Substitutions in a minibinder against ribonuclease VapC

The target was the archaeal ribonuclease VapC.

Target sequence: MAIFIDTGLFLALYNAEDAHHQRSKELFKDALTGSLGRIYTSDYVIDEAITIIMVRTKQHNLAAELGKYLIESPRITKLTVDGDVFTEAWRIFQSLNDKFLSFTDCTSLALLEKHRLNQIMSFDHGFDGLTKRIA

Starting minibinder: MEAEERERRLIREFLEAVDEAAIELQRRLESKDLSEETRRRLRRIYRRRINILFDDMDELARQ

In silico complex, binder last:
């Protein structure tokens, strides 16, 4: 049993004023206490999270604090978007012309498939019908 | 400005403490001598500790 966590979860966790903040704390607690199995994310998700904080706050040190936690946490396994995953994500992105999923979201779908993960922790309804979404 | 920087540093420190609590739970759950009832009790105890850490984190983030 395993759970992949997307960008929006981490952003909501890190900002007390986020509309999903309280829910993100409950979900992350469930993941940390082992009720959802092993915790995964990806280098592309981490990149997106750091970049969004940097753009929103324009404060390098705040983005670095989030990045330091995500990169160094021993509780979160960081999967790599390698060439095969990137190529598959591009195929997925082209095929989902009726969805509003980012390319990062498509890399997450490709990683779920490659690593035989079947659920994603995300507030993005775009994943509905493509994988099991925990929200 | 300076309050936001201190707040974000404190948030990271609380998340690190949450990680430490979760690591300790994992170590306790890896014992082969535990009943399922004891495993459930341990998860409940550590969820409560993590809740306290999250509450403290949010309290310190307020003005």
């Amino acid at each position: 049993m395993a759970i992949f966590i997307d960008t929006g979860l981490f952003l909501a966790l890190y900002n007390a004023e986020d509309a999903h903040h309280q829910r993100s704390k409950e979900l992350f607690k469930d993941a940390l206490t082992g009720s959802l199995g092993r915790i995964y994310t990806s280098d592309y998700v981490i990149d997106e999270a750091i970049t969004i904080i940097m753009v929103r706050t324009k404060q390098h040190n705040l983005a670095a604090e989030l990045g330091k936690y995500l990169i160094e946490s021993p509780r979160i396994t960081k999967l790599t978007v390698d060439g095969d995953v990137f190529t598959e994500a591009w195929r997925i992105f082209q095929s989902l012309n009726d969805k509003f999923l980012s390319f990062t979201d498509c890399t997450s779908l490709a990683l779920l498939e490659k690593h035989r993960l079947n659920q994603i922790m995300s507030f993005d309804h775009g994943f509905d019908g493509l994988t099991k979404r925990i929200a | 400005m300076e309050a936001e920087e201190r707040e974000r540093r404190l948030i990271r420190e609380f998340l690190e403490a949450v990680d430490e609590a979760a690591i300790e739970l994992q170590r306790r759950l890896e014992s082969k001598d535990l009943s399922e009832e004891t495993r459930r009790r341990l998860r409940r105890i550590y969820r409560r500790r993590i809740n306290i850490l999250f509450d403290d984190m949010d309290e310190l983030a307020r003005q």

All structures and effects described here were predicted by computation, and none was checked by experiment.

The first step, E5D with L15E, was predicted to weaken binding relative to the starting design, which remained the reference. The binder's Glu5 had rested against target Asn61, and its Leu15 against target Tyr69. The variant could not be placed reliably, so a penalty for putting charge against that ring is only a guess.

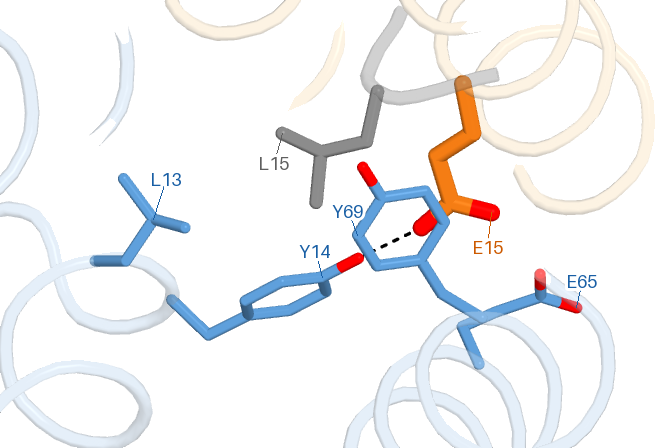
L15E near target Leu13, Tyr14 and Tyr69, with the old side chain gray, the new one orange and target residues blue. The close-ups each come from a single predicted structure, whose polar contacts are dashed; the description keeps to bonds found in a majority of the models.

Step 2 combined I11L, Q26N and R47V, for a predicted loss. Binder Ile11 had touched target Tyr14, while Arg47 had formed a salt bridge with target Asp30 and a hydrogen bond with Thr33. With no trustworthy model of the new complex, the cause stayed open.

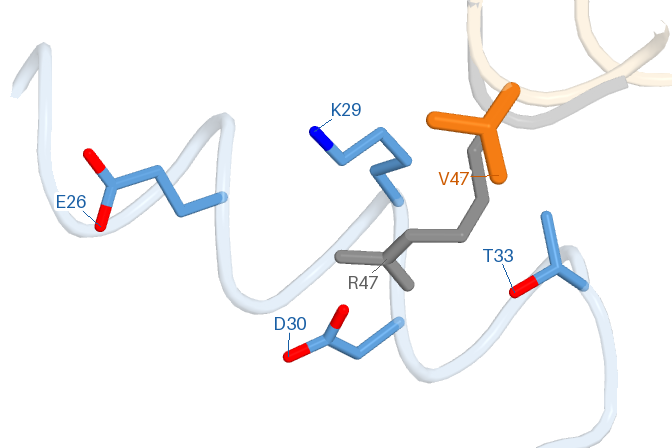
R47V beside target Lys29, Asp30 and Thr33.

D19A, N51D and F54L, in step 3, were predicted to weaken binding. Alanine could not keep the hydrogen bonds from binder Asp19 to target Tyr69 and Ser73. That was a plausible cost, but the substitutions came together and the resulting binding mode was uncertain.

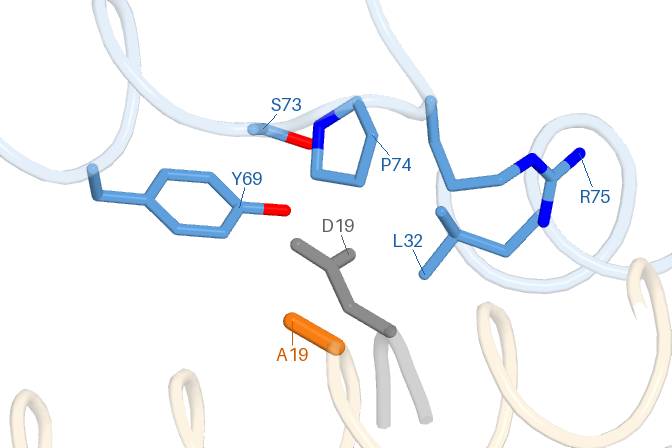
D19A among target Tyr69, Ser73 and Arg75.

Step 4 tried R43H alone and gave a predicted loss, again without a dependable placement. Binder Arg43 had only grazed target Thr33, so its contacts did not explain the result.

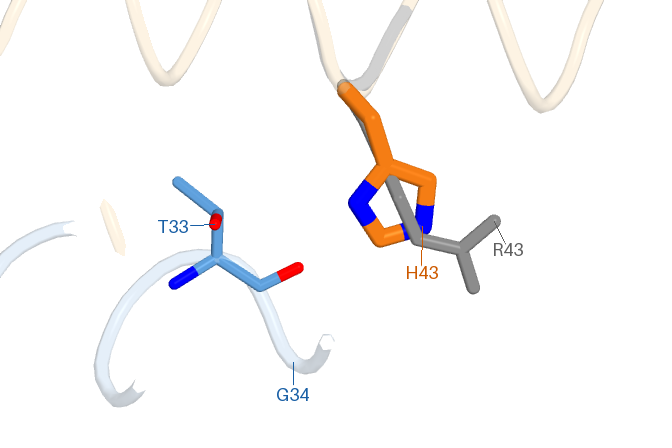
R43H near target Thr33 and Gly34, with the variant overlaid on the earlier design's pose.

In step 5, E5D with R47G was predicted to strengthen binding, and this design became the reference. Binder Asp5 hydrogen-bonded to target Asn61. In the second helix, Gly47 gave up arginine's bonds to target Asp30 and Thr33, but also removed a positive charge beside Lys29. Binder Phe54 reached target Phe28 and binder Asp55 paired with target Lys25, although Asn51 lost its hydrogen bond to target Lys29. Charge relief may have helped, yet valine had removed the same charge in step 2 without rescuing that combination.

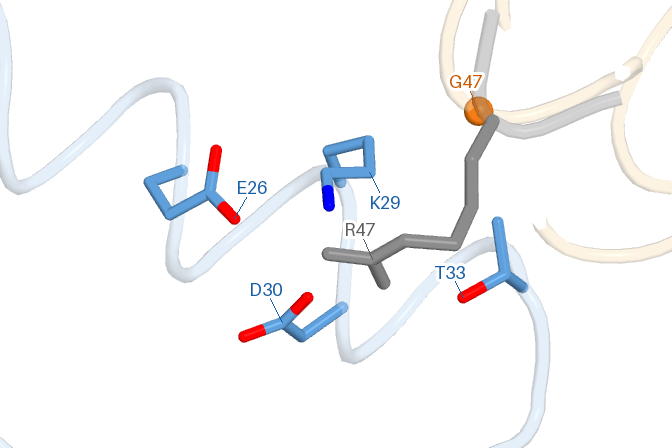
R47G beside target Lys29, Asp30 and Thr33.

F14Y and M57K came in step 6 and brought a predicted loss. Binder position 14 had no lasting contact with either ring. At position 57, methionine had brushed target Leu13, and lysine brushed Leu13 and Tyr14, perhaps an unfavorable setting for a charge.

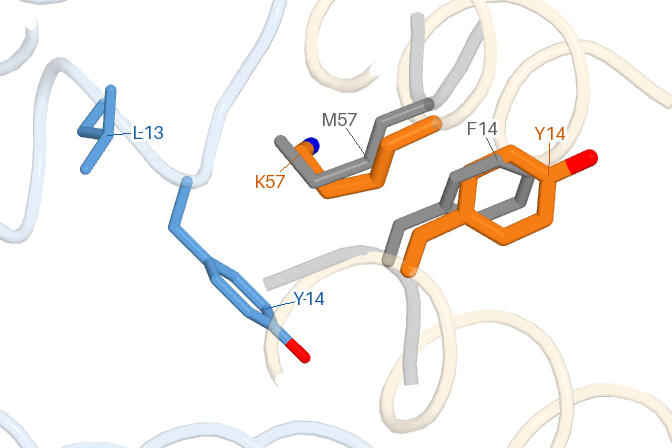
M57K and F14Y with target Leu13 and Tyr14.

Step 7, N51D alone, produced a predicted gain and was carried forward. Binder Asn51 had simply lain against target Lys29; aspartate, nearly the same shape, kept that contact and added a salt bridge. The charge pair probably outweighed the lost contact between binder Phe54 and target Phe28. Any such benefit had been hidden in step 3, with different companions and Arg47 still present.

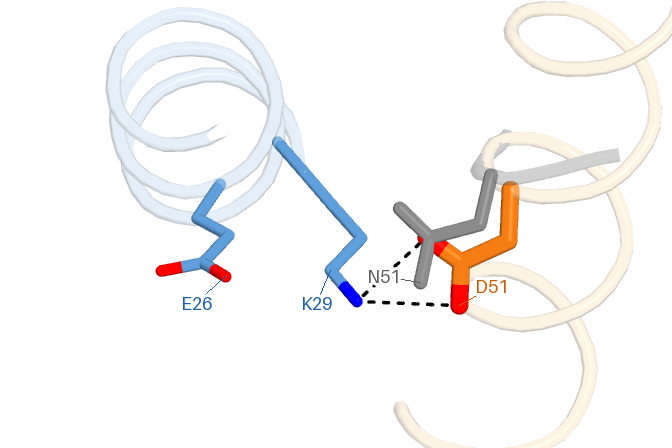
N51D near target Glu26 and Lys29.

Step 8 introduced D5S, R9N and D58F, and the predicted loss was large. Binder Ser5 no longer held target Asn61, and Asn9 made no steady contact. Phe58 spread over target Leu13, Tyr14, His21 and Lys25, but sacrificed aspartate's hydrogen bond to His21 and salt bridge to Lys25. The added packing apparently could not repay the missing polar interactions.

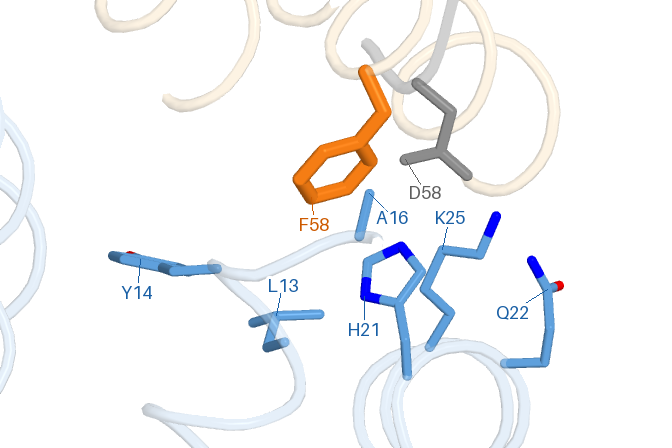
D58F among target Leu13, Tyr14, His21 and Lys25.

Together, E4K, R8A and Q26D in step 9 were predicted to strengthen binding greatly, and all three entered the reference. Binder Lys4 made a backbone hydrogen bond with target Asn61. Ala8 gave up arginine's hydrogen bond to target Gln59 but nestled against Asn61, Leu62 and Glu65. Farther along the first helix, Asp26 formed a salt bridge with target Arg75, which glutamine had hardly reached. Both the close fit and the charge pairing could have contributed.

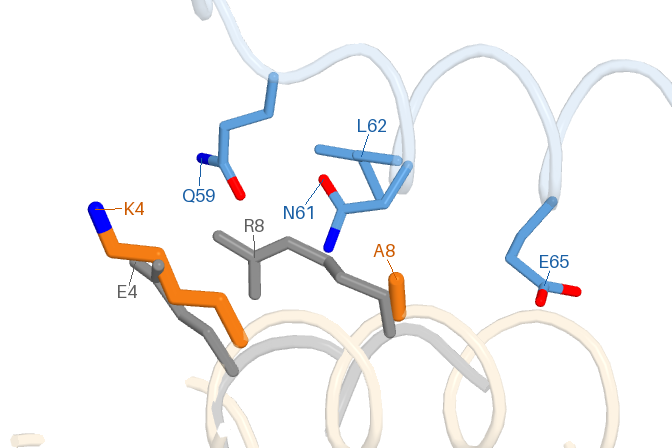
R8A and E4K by target Gln59, Asn61, Leu62 and Glu65.

Step 10 paired D5R with M57K, for a large predicted loss. Binder Arg5 abandoned aspartate's hydrogen bond and packing with target Asn61, while Lys57 skimmed target Leu13, Tyr14 and His21 without finding an acidic partner.

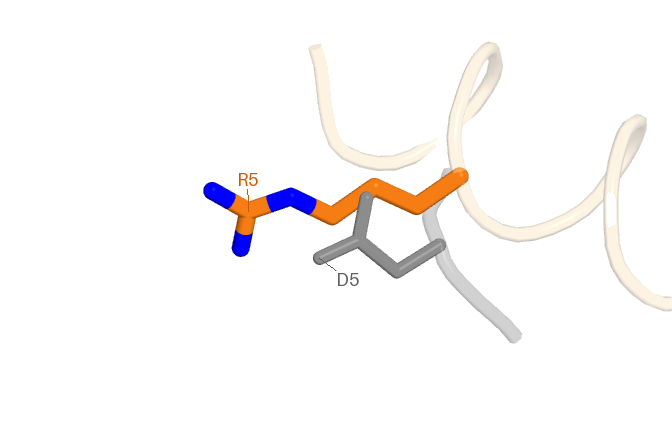
D5R, with the old binder overlaid on the new pose and no target residue near enough to draw.

K4D, R12A and L15I were predicted to weaken binding in step 11. Binder Ile15 touched target Leu13 and Tyr14 as well as Tyr69. However, Ala12 lost arginine's salt bridge to target Glu65 and its contact with Lys68, and Asp4 lacked the backbone bond to target Asn61. As in step 8, broader packing seemed a poor exchange for polar bonds.

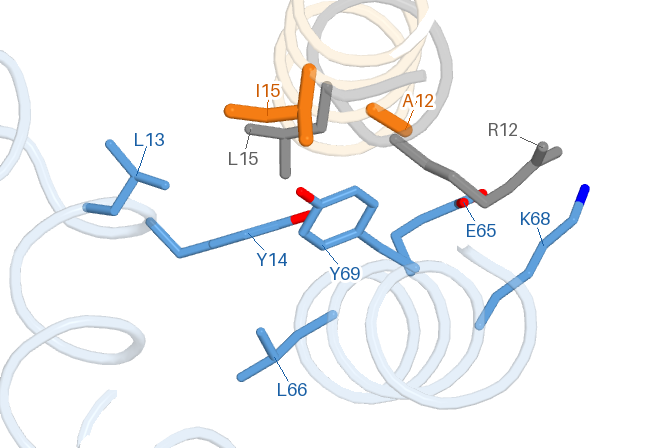
L15I and R12A with target Leu13, Tyr14, Glu65, Lys68 and Tyr69.

Step 12 isolated M57K, which was predicted to weaken binding sharply and so could have accounted for much of steps 6 and 10. Binder Lys57 only grazed target Leu13 and Tyr14, and Asp5 lost its packing on target Asn61. These small shifts hardly explained so large an effect; the cost of stripping water from a charge near nonpolar side chains is one possibility.

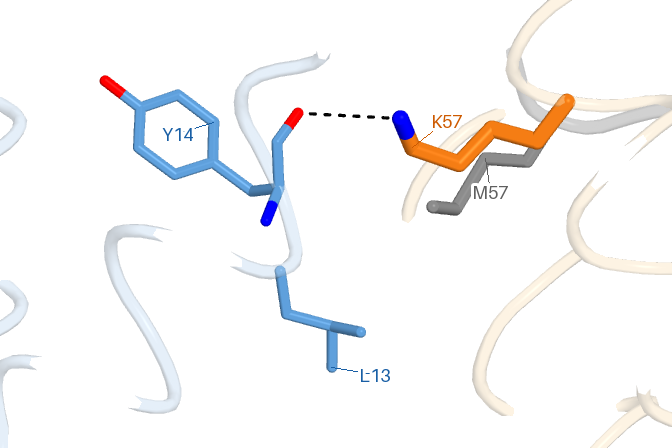
M57K beside target Leu13 and Tyr14.

The reversion D5E, step 13, left predicted binding about the same, and the reference kept aspartate. Binder Glu5 still leaned on target Asn61 without the hydrogen bond. That bond therefore seemed dispensable, pointing indirectly to R47G in step 5.

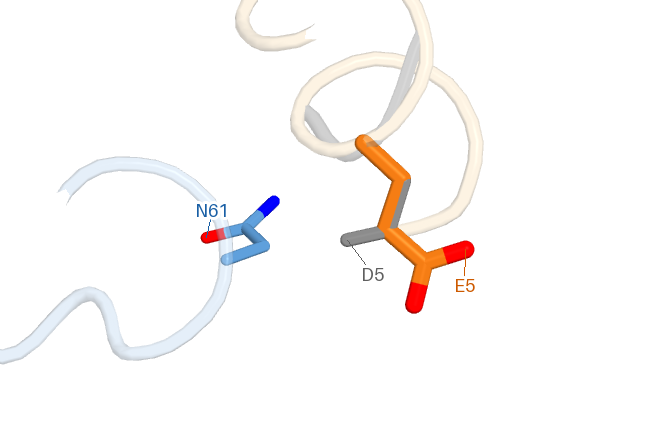
D5E next to target Asn61.

Step 14, with I45K, I52T and F54L, made no appreciable predicted difference and was not kept. Binder positions 45 and 52 stayed off the interface. Leu54 held target Lys25 but lost phenylalanine's contacts with Leu13 and Phe28, suggesting that the ring was not essential here.

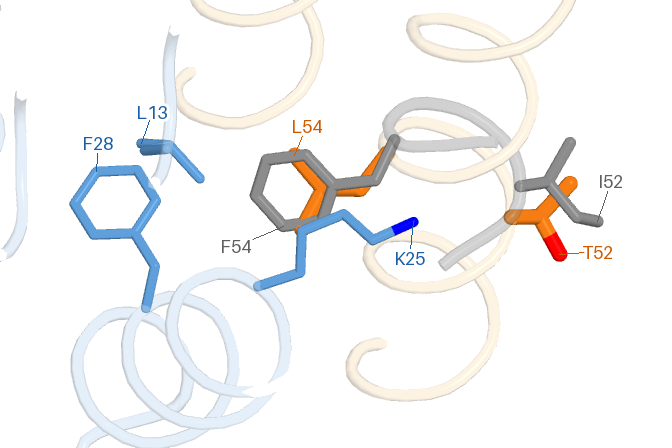
F54L and I52T with target Leu13, Lys25 and Phe28.

G47E, R48E and F54L gave a predicted loss in step 15. Binder Glu47 pressed against target Lys29 and Thr33 without a salt bridge, position 48 remained out of contact, and Leu54 again kept only target Lys25. Since F54L had been tolerated in step 14, the glutamates were the likelier cause.

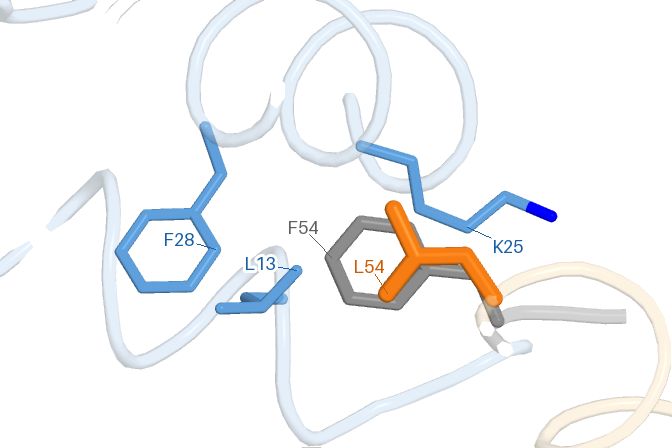
F54L facing target Leu13, Lys25 and Phe28.

In step 16, A8R, L25M and R43V were predicted to weaken binding greatly. Binder positions 25 and 43 met target Thr33 much as before. Arg8 touched target Tyr14 and Leu62 but lost alanine's contacts with Asn61 and Glu65. The binder's Lys4 backbone bond and Asp55 salt bridge also disappeared. Read with step 9, this suggested a preference for a small residue at position 8, though neither step isolated it.

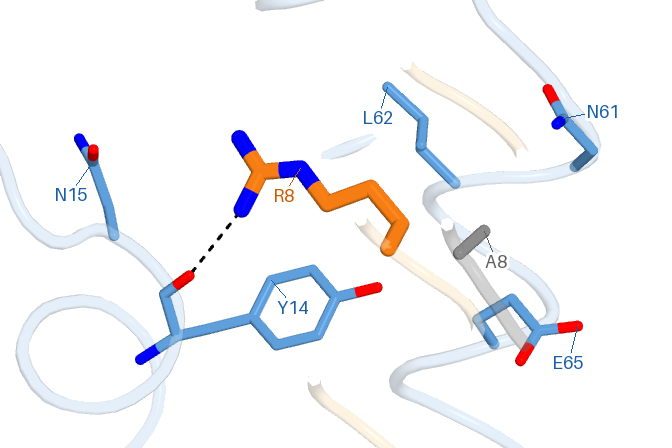
A8R among target Tyr14, Asn61, Leu62 and Glu65.

Step 17, L60V, was neutral for predicted binding and was not adopted. Neither side chain engaged the target steadily. Binder Lys4 and Ala8 lost contacts with target Asn61, at no evident cost.

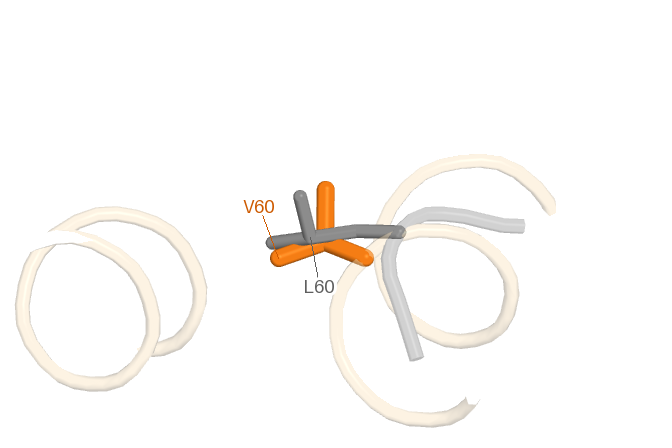
L60V, with no target residue close enough to show.

The best design overall was the reference from step 9, carrying E4K, E5D, R8A, Q26D, R47G and N51D. It was predicted to bind far better than the start, with a confidently modelled interface.

Final sequence: MEAKDREARLIREFLEAVDEAAIELDRRLESKDLSEETRRRLRRIYGRRIDILFDDMDELARQ

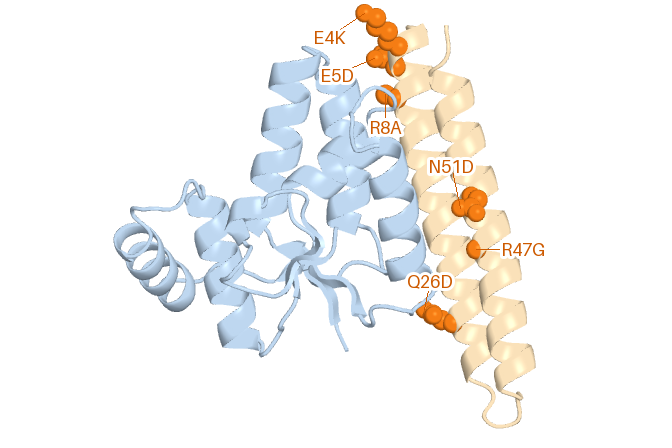
The whole final complex, with the target pale blue, the binder pale orange and side chains that differ from the start as orange spheres.

The predictions favored acidic binder residues facing the target's basic ones: Asp51 at Lys29, the only gain shown in isolation, along with Asp26 at Arg75, and Asp55 and Asp58 at Lys25. Along the first helix they favored a small Ala8 against target Leu62, Arg12 paired with target Glu65, nonpolar Leu15 on target Tyr69, and Asp19 bonded to target Tyr69 and Ser73, all on evidence from combined substitutions. In the second helix they favored Gly47, a hydrophobic residue at 54 and methionine at 57. The clearest thing to avoid was lysine at binder position 57, followed more tentatively by bulk at position 8 and by giving up salt bridges for extra packing.